The binder covers a surface on a type II toxin-antitoxin system RelE/ParE family toxin where an N-terminal strand leads into a helical region. An acidic stretch follows the strand, and hydrophobic side chains from strands and helices fill out the site. The binder is an antibody Fv. Every structure and binding outcome here comes from computation, and none has been measured.

Target sequence: MARQIIWSDSATEDIEAIADRIAQDSQSNASRVVKKILAVADDLDRFPHLGAVVPEANDANLRQRIVFHYRLIYRIELDTINILAVIHARRRLRNR

Starting Fv: VH: EVQLVESGGGLVQPGGSLKLSCAASGFTFSNDGMNWVRQAPGKGLEWVARIRSKLDGYDTYYADSVKDRFTISRDDSKNTAYLQMNNLKTEDTAVYYCARNNIRIFRSIDYWGQGTLVTVSS VL: QTVVTQEPSLTVSPGGTVTLTCGSSTGEIEVEFNVNWVQQKPGQAPRGLIGSMNNRFSGTPARFSGSLLGGKAALTLSGVQPEDEAEYYCLLLGSRAYVFGGGTKLTVL

Folding the sequences together gives this model.
């Protein structure tokens, strides 16, 4: 069952911040990292439950995928998959 | 089909107030952010304000030129965004457009209304 | 304050190719993630053309494409038509504020 992928404004800002930080060292690497994160997110409509449940949250529909050093955090809804955050893998998810 | 229709423009004296409305149809309004953008006669586009979607907690942001005078709001049950404009100045004279952030293409601004004219003149 | 810079005007012959650029005062544009392109014909409301990551919106002709060019965003029109005569705005979608460029007036002669 395919769901529509949507990106929260906060997750969009996370991607922007990641790209800016990496580009200080390598513009080509910033592009590669962003494109990989987006590709993993694009696969979520087919395999929404492949992501692990977010361990610090008490919610089975709040999932994550690890992409490089980042946690791609999303929520499975009835008709959508909501991309909520992209944070460094060593960071905990906090309410935003 | 997606439609955005602005209303509430008109002639007002400096120091006056107006409230603009943007009625939306053809999409799930609560999922998308909304913007007001203005264009003074013979000038370019100037972003005025935005309000985030329900997913992002309805956060609001303003251009420095209108901060503390304008308030953007939305009523998802009516599929409508608003711009309350207080203490209007002649520099606020413009066509005001509403435009949506399409959350399915990140936050791209894809659809625009036809605009409503606000004239601030003595 | 971020300033977005575009060529004030450009001229192209029908069937020709033209590239419009968009630069930011805050630094090089690294990814097209926050760049949108907006078209406005005389006397008309603006119309979105291309969104984030160079996504072409419904109704935007295939002759319009977005890219990065030397640290700037670029809009290329290949096979320009007379109806492409318009003003083109670059829009940067910052986290707090959105900023339009001054617009490029494209003349088709």
């Amino acid at each position: 069952m395919a769901r529509q992928i949507i990106w929260s404004d906060s997750a969009t800002e996370d991607i922007e911040a990641i790209a800016d930080r990496i580009a200080q060292d390598s513009q080509s690497n910033a592009s590669r990292v962003v494109k990989k994160i987006l590709a993993v997110a694009d696969d979520l409509d087919r395999f929404p439950h492949l992501g692990a449940v977010v361990p610090e949250a008490n919610d089975a529909n709040l999932r994550q995928r690890i992409v490089f050093h980042y946690r791609l955090i999303y929520r499975i809804e009835l008709d959508t998959i909501n991309i909520l955050a992209v944070i460094h893998a060593r960071r905990r998810l906090r309410n935003r | 089909e997606v439609q955005l229709v602005e209303s509430g423009g008109g002639l007002v004296q400096p120091g006056g107030s107006l409230k603009l409305s943007c009625a939306a149809s053809g999409f799930t309004f609560s999922n998308d952010g909304m913007n007001w953008v203005r264009q003074a006669p013979g000038k370019g586009l100037e972003w005025v304000a935005r309000i985030r979607s329900k997913l992002d907690g309805y956060d609001t942001y303003y251009a420095d030129s209108v901060k503390d005078r304008f308030t953007i709001s939305r009523d998802d049950s009516k599929n409508t965004a608003y711009l309350q404009m207080n203490n209007l100045k002649t520099e606020d004279t413009a066509v005001y457009y509403c435009a949506r952030n399409n959350i399915r293409i990140f936050r791209s601004i894809d659809y625009w209304g036809q605009g409503t004219l606000v004239t601030v003149s003595s | 304050q971020t300033v977005v810079t575009q060529e004030p005007s450009l001229t192209v012959s029908p069937g020709g190719t033209v590239t419009l650029t968009c630069g930011s005062s805050t630094g090089e544009i690294e990814v097209e993630f926050n760049v949108n392109w907006v078209q406005q014909k005389p006397g008309q409301a603006p119309r979105g053309l291309i969104g984030s990551m160079n996504n072409r919106f419904s109704g935007t002709p295939a002759r319009f494409s977005g890219s990065l060019l030397g640290g700037k965003a670029a809009l290329t029109l290949s096979g320009v038509q007379p109806e492409d005569e318009a003003e083109y705005y670059c829009l940067l979608l910052g986290s707090r504020a959105y900023v339009f460029g001054g617009g490029t007036k494209l003349t088709v002669l």

Binder residues are marked HC or LC for the heavy or light chain, and unmarked residues belong to the target. Numbering runs sequentially along each chain. Each variant is made from, and compared with, the best design so far, which we call the template.

In the starting model, HC R50, HC R52 and HC R107 form salt bridges with the target's D9 and E13, and HC R107 also reaches E16. CDR-H3 makes a main-chain hydrogen bond to W7, while the light chain lies over the helices.

Once HC D56L is made, the predicted interaction with the target is severely undermined. This CDR-H2 aspartate rests against S8 and D9, and hydrogen bonds to the D9 and S10 backbone and the S10 side chain. Leucine removes a close approach between two negative charges, but its side chain can accept none of those bonds, which is probably the greater cost. The variant cannot be placed reliably on the target, and the aspartate stays.

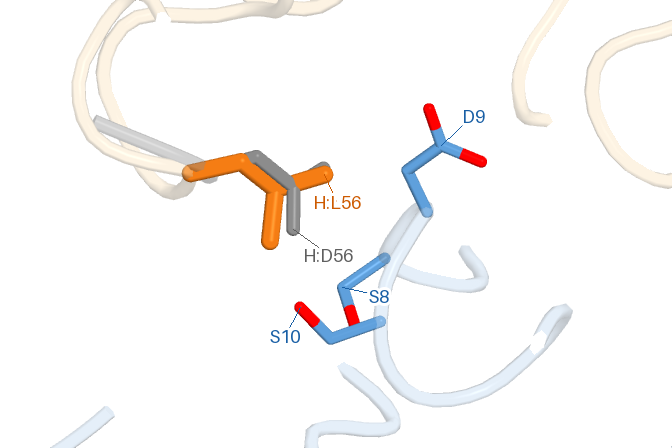
HC D56L laid onto the template's pose near S8, D9 and S10, with the old side chain gray, the new one orange and target residues blue. Throughout, dashed lines are the polar contacts of just the one model drawn; only those that persist from model to model count as bonds in the text.

With LC F33L, predicted affinity improves over the template. The CDR-L1 phenylalanine lies against T12 and I15, and leucine keeps both contacts and adds E16. A smaller aliphatic group may fit this helical surface better than a ring. Elsewhere, HC L55 loses L84 and HC D56 loses its hydrogen bonds to S10. This variant becomes the template.

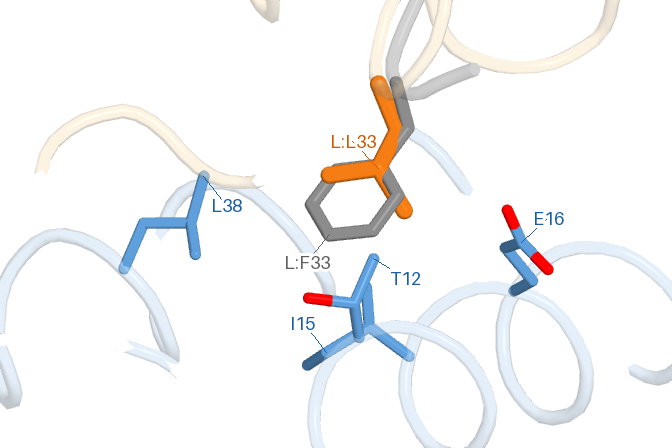
LC F33L beside the target's T12, I15, E16 and L38.

Under LC L93R, the computed affinity falls steeply. The leucine, in CDR-L3, only grazes E16, and the arginine variant gives no trustworthy pose, so direct contacts do not explain the loss. A long charged side chain might disturb the packing of the binder's own loops. The mutation is dropped.

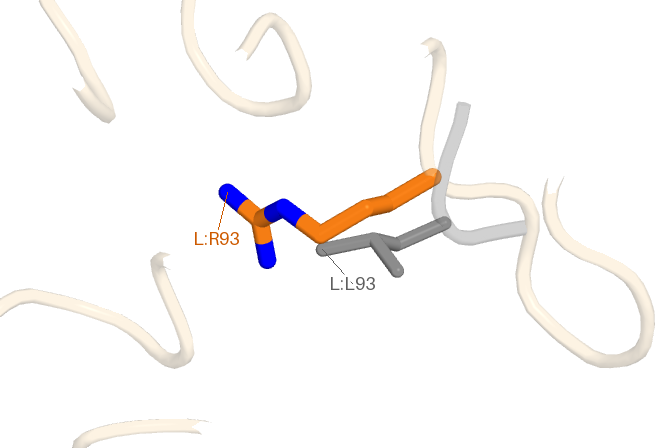
LC L93R, with no target residue near enough to be drawn.

Introducing HC R107Q is expected to lower binding sharply. In the current template, this CDR-H3 arginine forms a salt bridge with E16. Glutamine is polar but neutral, and the model no longer settles on a binding mode, which suggests that this acidic stretch needs a countercharge. The template keeps its arginine.

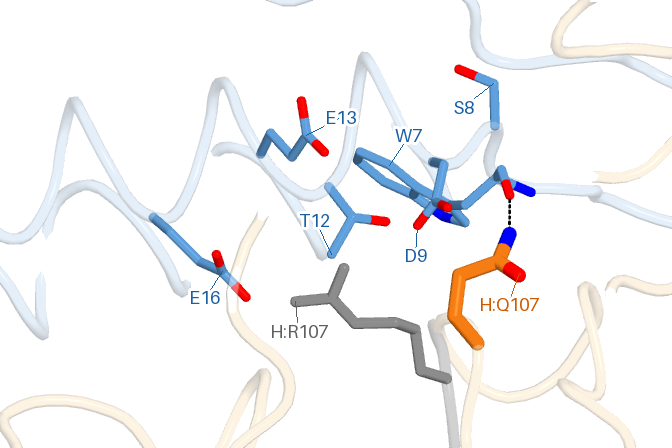
HC R107Q with the target's D9, T12, E13 and E16 among its neighbours.

Set against the template, HC R104E is far inferior in predicted binding. This CDR-H3 arginine leans on Q4 of the target's strand and has no salt bridge to lose. The variant's placement is uncertain, so the cause is too, though reversing a charge on a loop that approaches an acidic site is plausibly unfavorable. Glutamate is not taken forward.

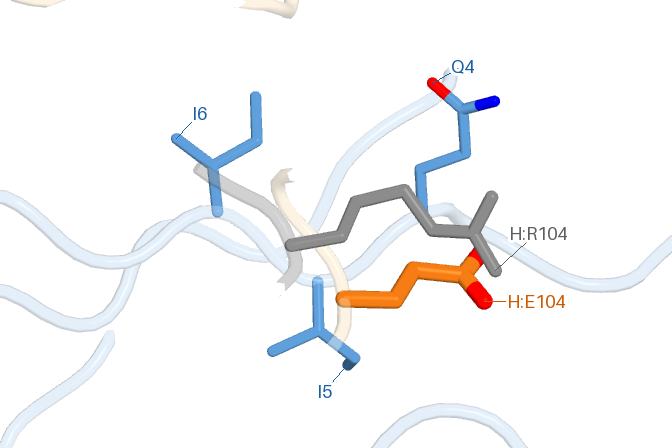
HC R104E alongside the target's Q4, I5 and I6.

Once HC R107L is made, the modelled interaction is greatly weakened. Leucine cannot replace the salt bridge to E16, and no dependable complex emerges. With both a polar and a hydrophobic replacement faring badly, positive charge is the likeliest requirement here. The template is unchanged.

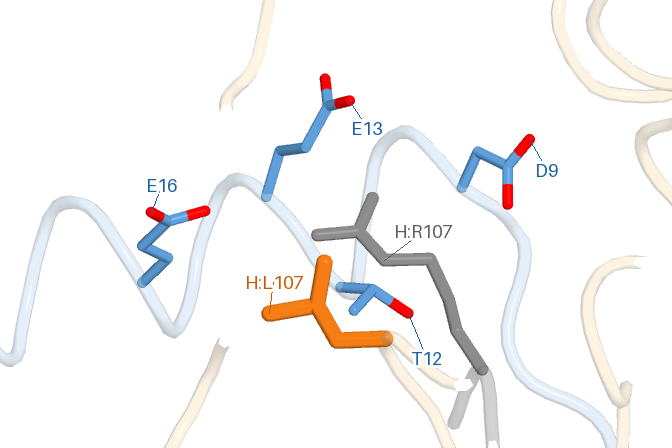
HC R107L facing the target's D9, T12, E13 and E16.

With HC R52K, predicted affinity is roughly retained. The CDR-H2 arginine lies against D9 and pairs with both D9 and E13, whereas lysine keeps only the interactions with D9. The second salt bridge seems dispensable, but with no clear gain the template keeps arginine.

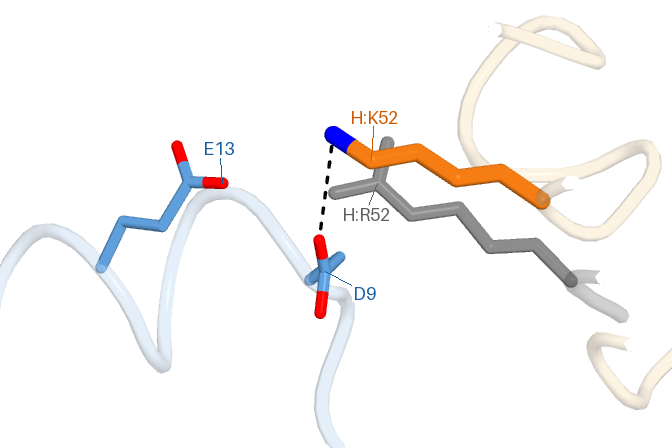
HC R52K next to the target's D9 and E13.

Under HC R52Y, the expected affinity drops a long way. Tyrosine can form neither salt bridge, and the binder's position becomes ill defined. Taken with the lysine result, this suggests that what counts is a cation within reach of D9. Tyrosine is set aside.

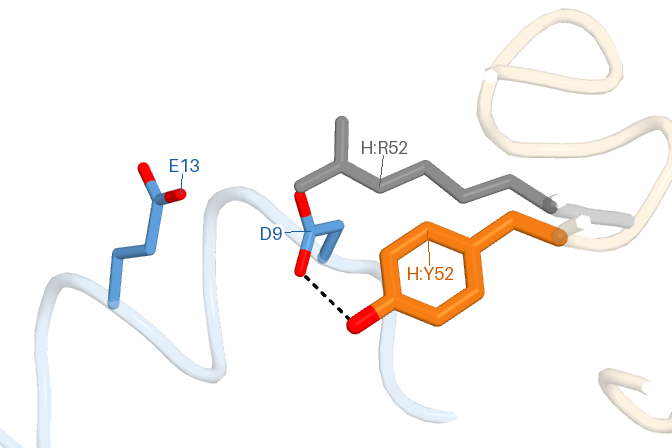
HC R52Y next to the target's D9 and E13.

Introducing HC L55K lowers predicted binding drastically. In the template, this CDR-H2 leucine nestles against I6, S8 and N82, an uncharged patch formed mostly by strands. Lysine yields no reliable pose, perhaps because its charge would be partly buried without a partner. Leucine remains.

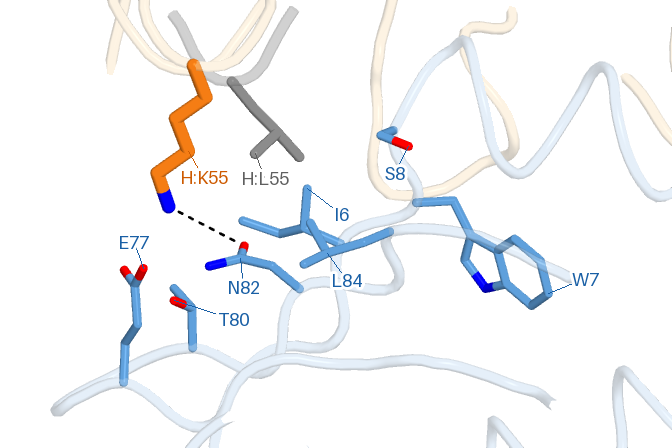
HC L55K amid target residues including I6, S8, N82 and L84.

Compared with the template, HC F106L is far superior in computed binding. The CDR-H3 phenylalanine touches W7, T12 and L38, while leucine in this model touches only W7. Across the interface, LC E30 gains a backbone hydrogen bond to Q27. The local contacts alone do not account for so large a gain, but removing the ring may let the whole Fv seat more comfortably. The template now carries LC F33L + HC F106L.

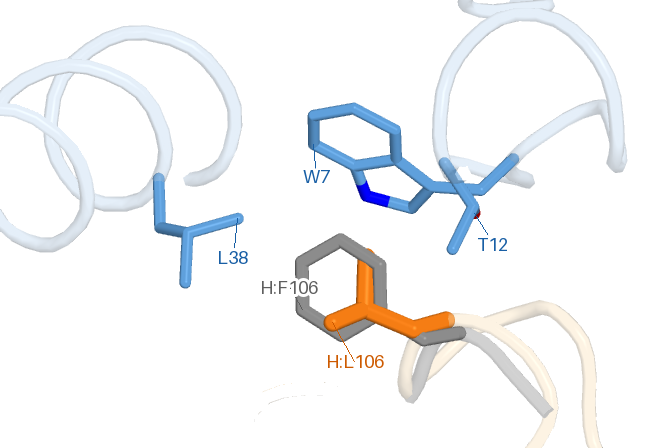
HC F106L with the target's W7, T12 and L38.

Once HC I103Q is made, the predicted interaction is strengthened. Isoleucine at this CDR-H3 position packs against I6 and shares a main-chain hydrogen bond with W7. Glutamine keeps that bond and adds hydrogen bonds to the W7 backbone and to D9, so its amide appears to suit the polar groups at the end of the strand. HC N31 now touches I6, HC L55 trades I6 for L84, and HC D56 regains the S10 backbone, though HC R107 loses its bridge to E16. The mutation joins the template.

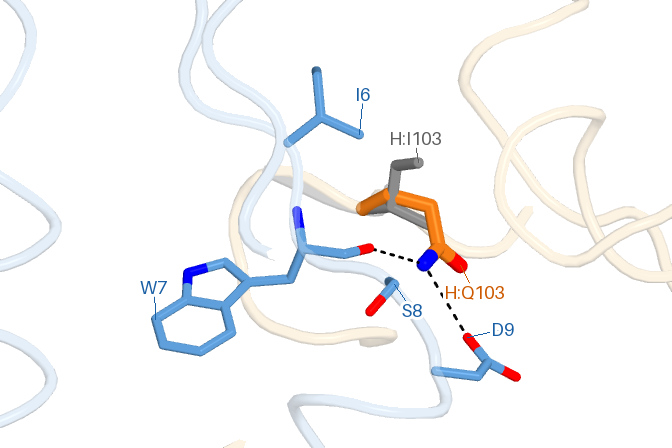
HC I103Q along the target's I6, W7, S8 and D9.

With HC R104V, modelled affinity is diminished. Arginine by now lies along both Q4 and I6, and the shorter valine reaches only Q4. HC R107 also exchanges its bridges to D9 and E13 for one to E16, and HC L55 loses L84. The loss is milder than glutamate caused in an earlier template, consistent with a preference for a long, positive side chain. Arginine is kept.

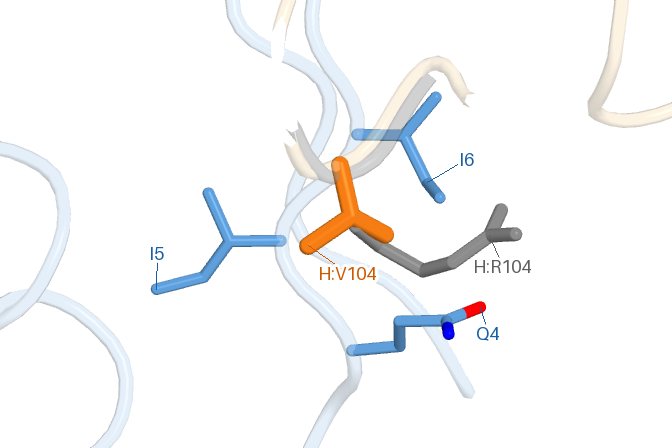
HC R104V alongside the target's Q4, I5 and I6.

Under HC Q103N, the predicted affinity hardly moves. Asparagine preserves the main-chain bond to W7 but lacks glutamine's additional bonds to W7 and D9, while HC R107 recovers E16. Those additional bonds are therefore unlikely to be the whole reason glutamine outranks isoleucine; an amide may simply sit better here than a branched hydrocarbon. The template keeps glutamine.

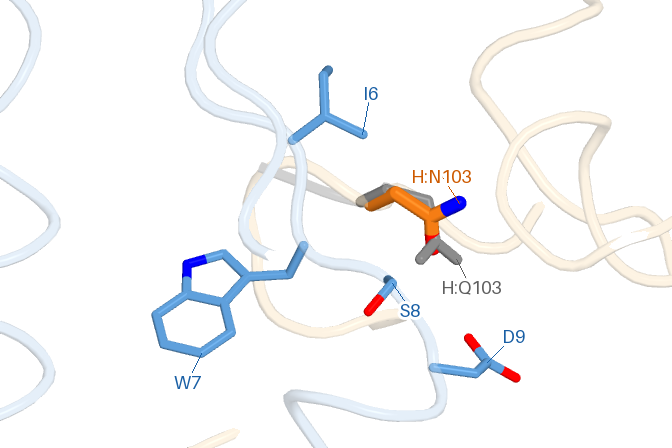
HC Q103N along the target's I6, W7, S8 and D9.

Introducing LC S95T is expected to leave binding about as it is. Serine and threonine at this CDR-L3 position both rest against E13, so the extra methyl group seems to be tolerated without adding much. HC R107 picks up E16, and LC M53 loses touch with L38. Serine stays.

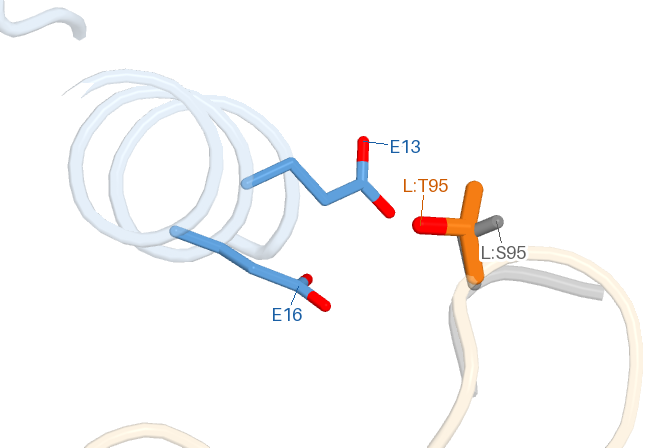
LC S95T near the target's E13 and E16.

Set against the template, HC D56K is far inferior in predicted binding. A lysine beside D9 looks attractive on charge alone, but it gives up the aspartate's hydrogen bonds to the D9 and S10 backbone and bonds to the W7 backbone instead. The pose shifts, separating HC R50 from D9, undoing the packing of HC R52 on D9 and taking HC N31 off I6. As with leucine, the inference is that a short hydrogen-bond acceptor matters more than relief of charge repulsion. Aspartate is retained.

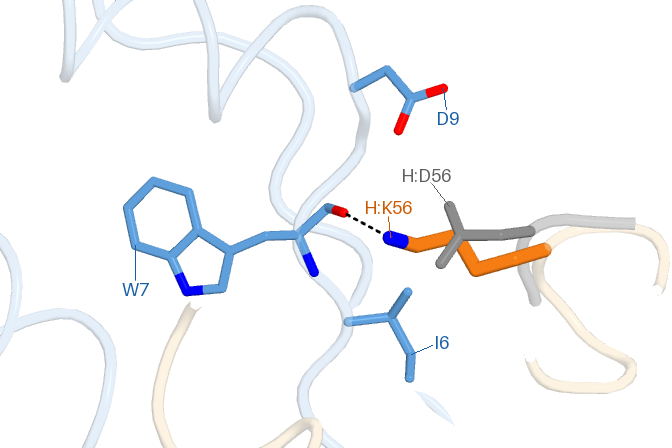
HC D56K near I6, W7 and D9, with the template laid onto the variant's pose.

Once LC E30S is made, the computed interaction is essentially preserved. The CDR-L1 glutamate lies against A23 and Q27, and serine gives up that packing while keeping the backbone hydrogen bond to Q27. The glutamate side chain probably contributes little, and the template stands.

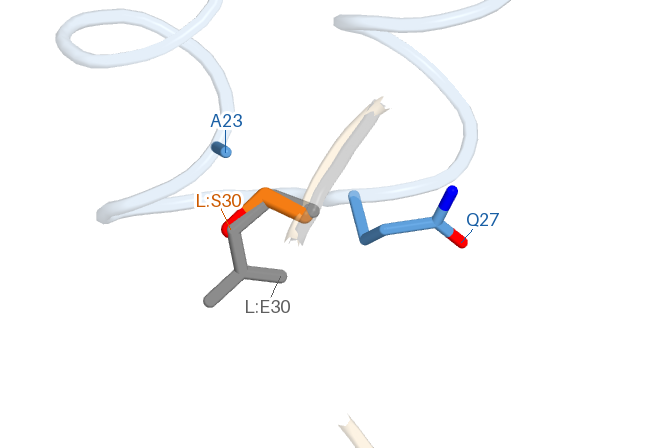
LC E30S beside the target's A23 and Q27.

The best design of the series is LC F33L + HC F106L + HC I103Q. Its predicted binding is far better than that of the starting Fv, and its interface is modelled with confidence.

Final Fv: VH: EVQLVESGGGLVQPGGSLKLSCAASGFTFSNDGMNWVRQAPGKGLEWVARIRSKLDGYDTYYADSVKDRFTISRDDSKNTAYLQMNNLKTEDTAVYYCARNNQRILRSIDYWGQGTLVTVSS VL: QTVVTQEPSLTVSPGGTVTLTCGSSTGEIEVELNVNWVQQKPGQAPRGLIGSMNNRFSGTPARFSGSLLGGKAALTLSGVQPEDEAEYYCLLLGSRAYVFGGGTKLTVL

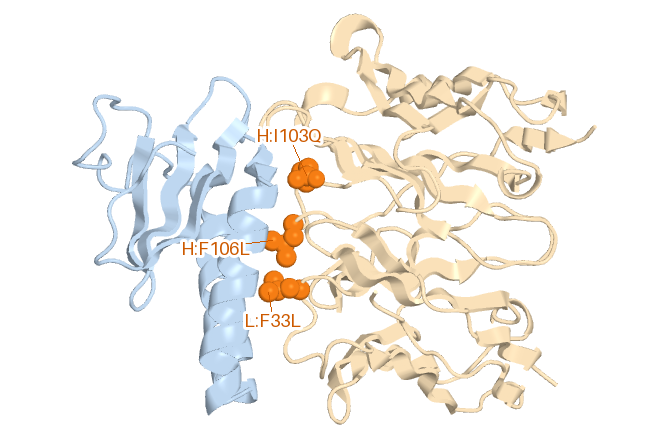
The whole final complex, with the target pale blue, the binder pale orange and the side chains that differ from the start as orange spheres.

The predictions favor a binder that meets the target's acidic D9, E13 and E16 with well-placed positive charge: arginine at HC 107 and arginine or lysine at HC 52. They also favor aspartate at HC 56 to accept hydrogen bonds from the backbone around D9 and S10. Along the strands, they prefer glutamine or asparagine at HC 103 with its main chain bonded to W7, arginine at HC 104 over Q4 and I6, and leucine at HC 55. Leucine is preferred to phenylalanine both at HC 106, which touches W7 and L38 in the final model, and at LC 33, against I15 and E16. LC 30 and LC 95 tolerate the small polar replacements tried.

The changes to avoid, on these predictions, are removing the positive charge at HC 52, HC 104 or HC 107, and replacing HC D56 with a hydrophobic or basic residue. Nor does an acidic site welcome positive charge everywhere, since adding it at HC 55, HC 56 or LC 93 sharply reduces predicted binding.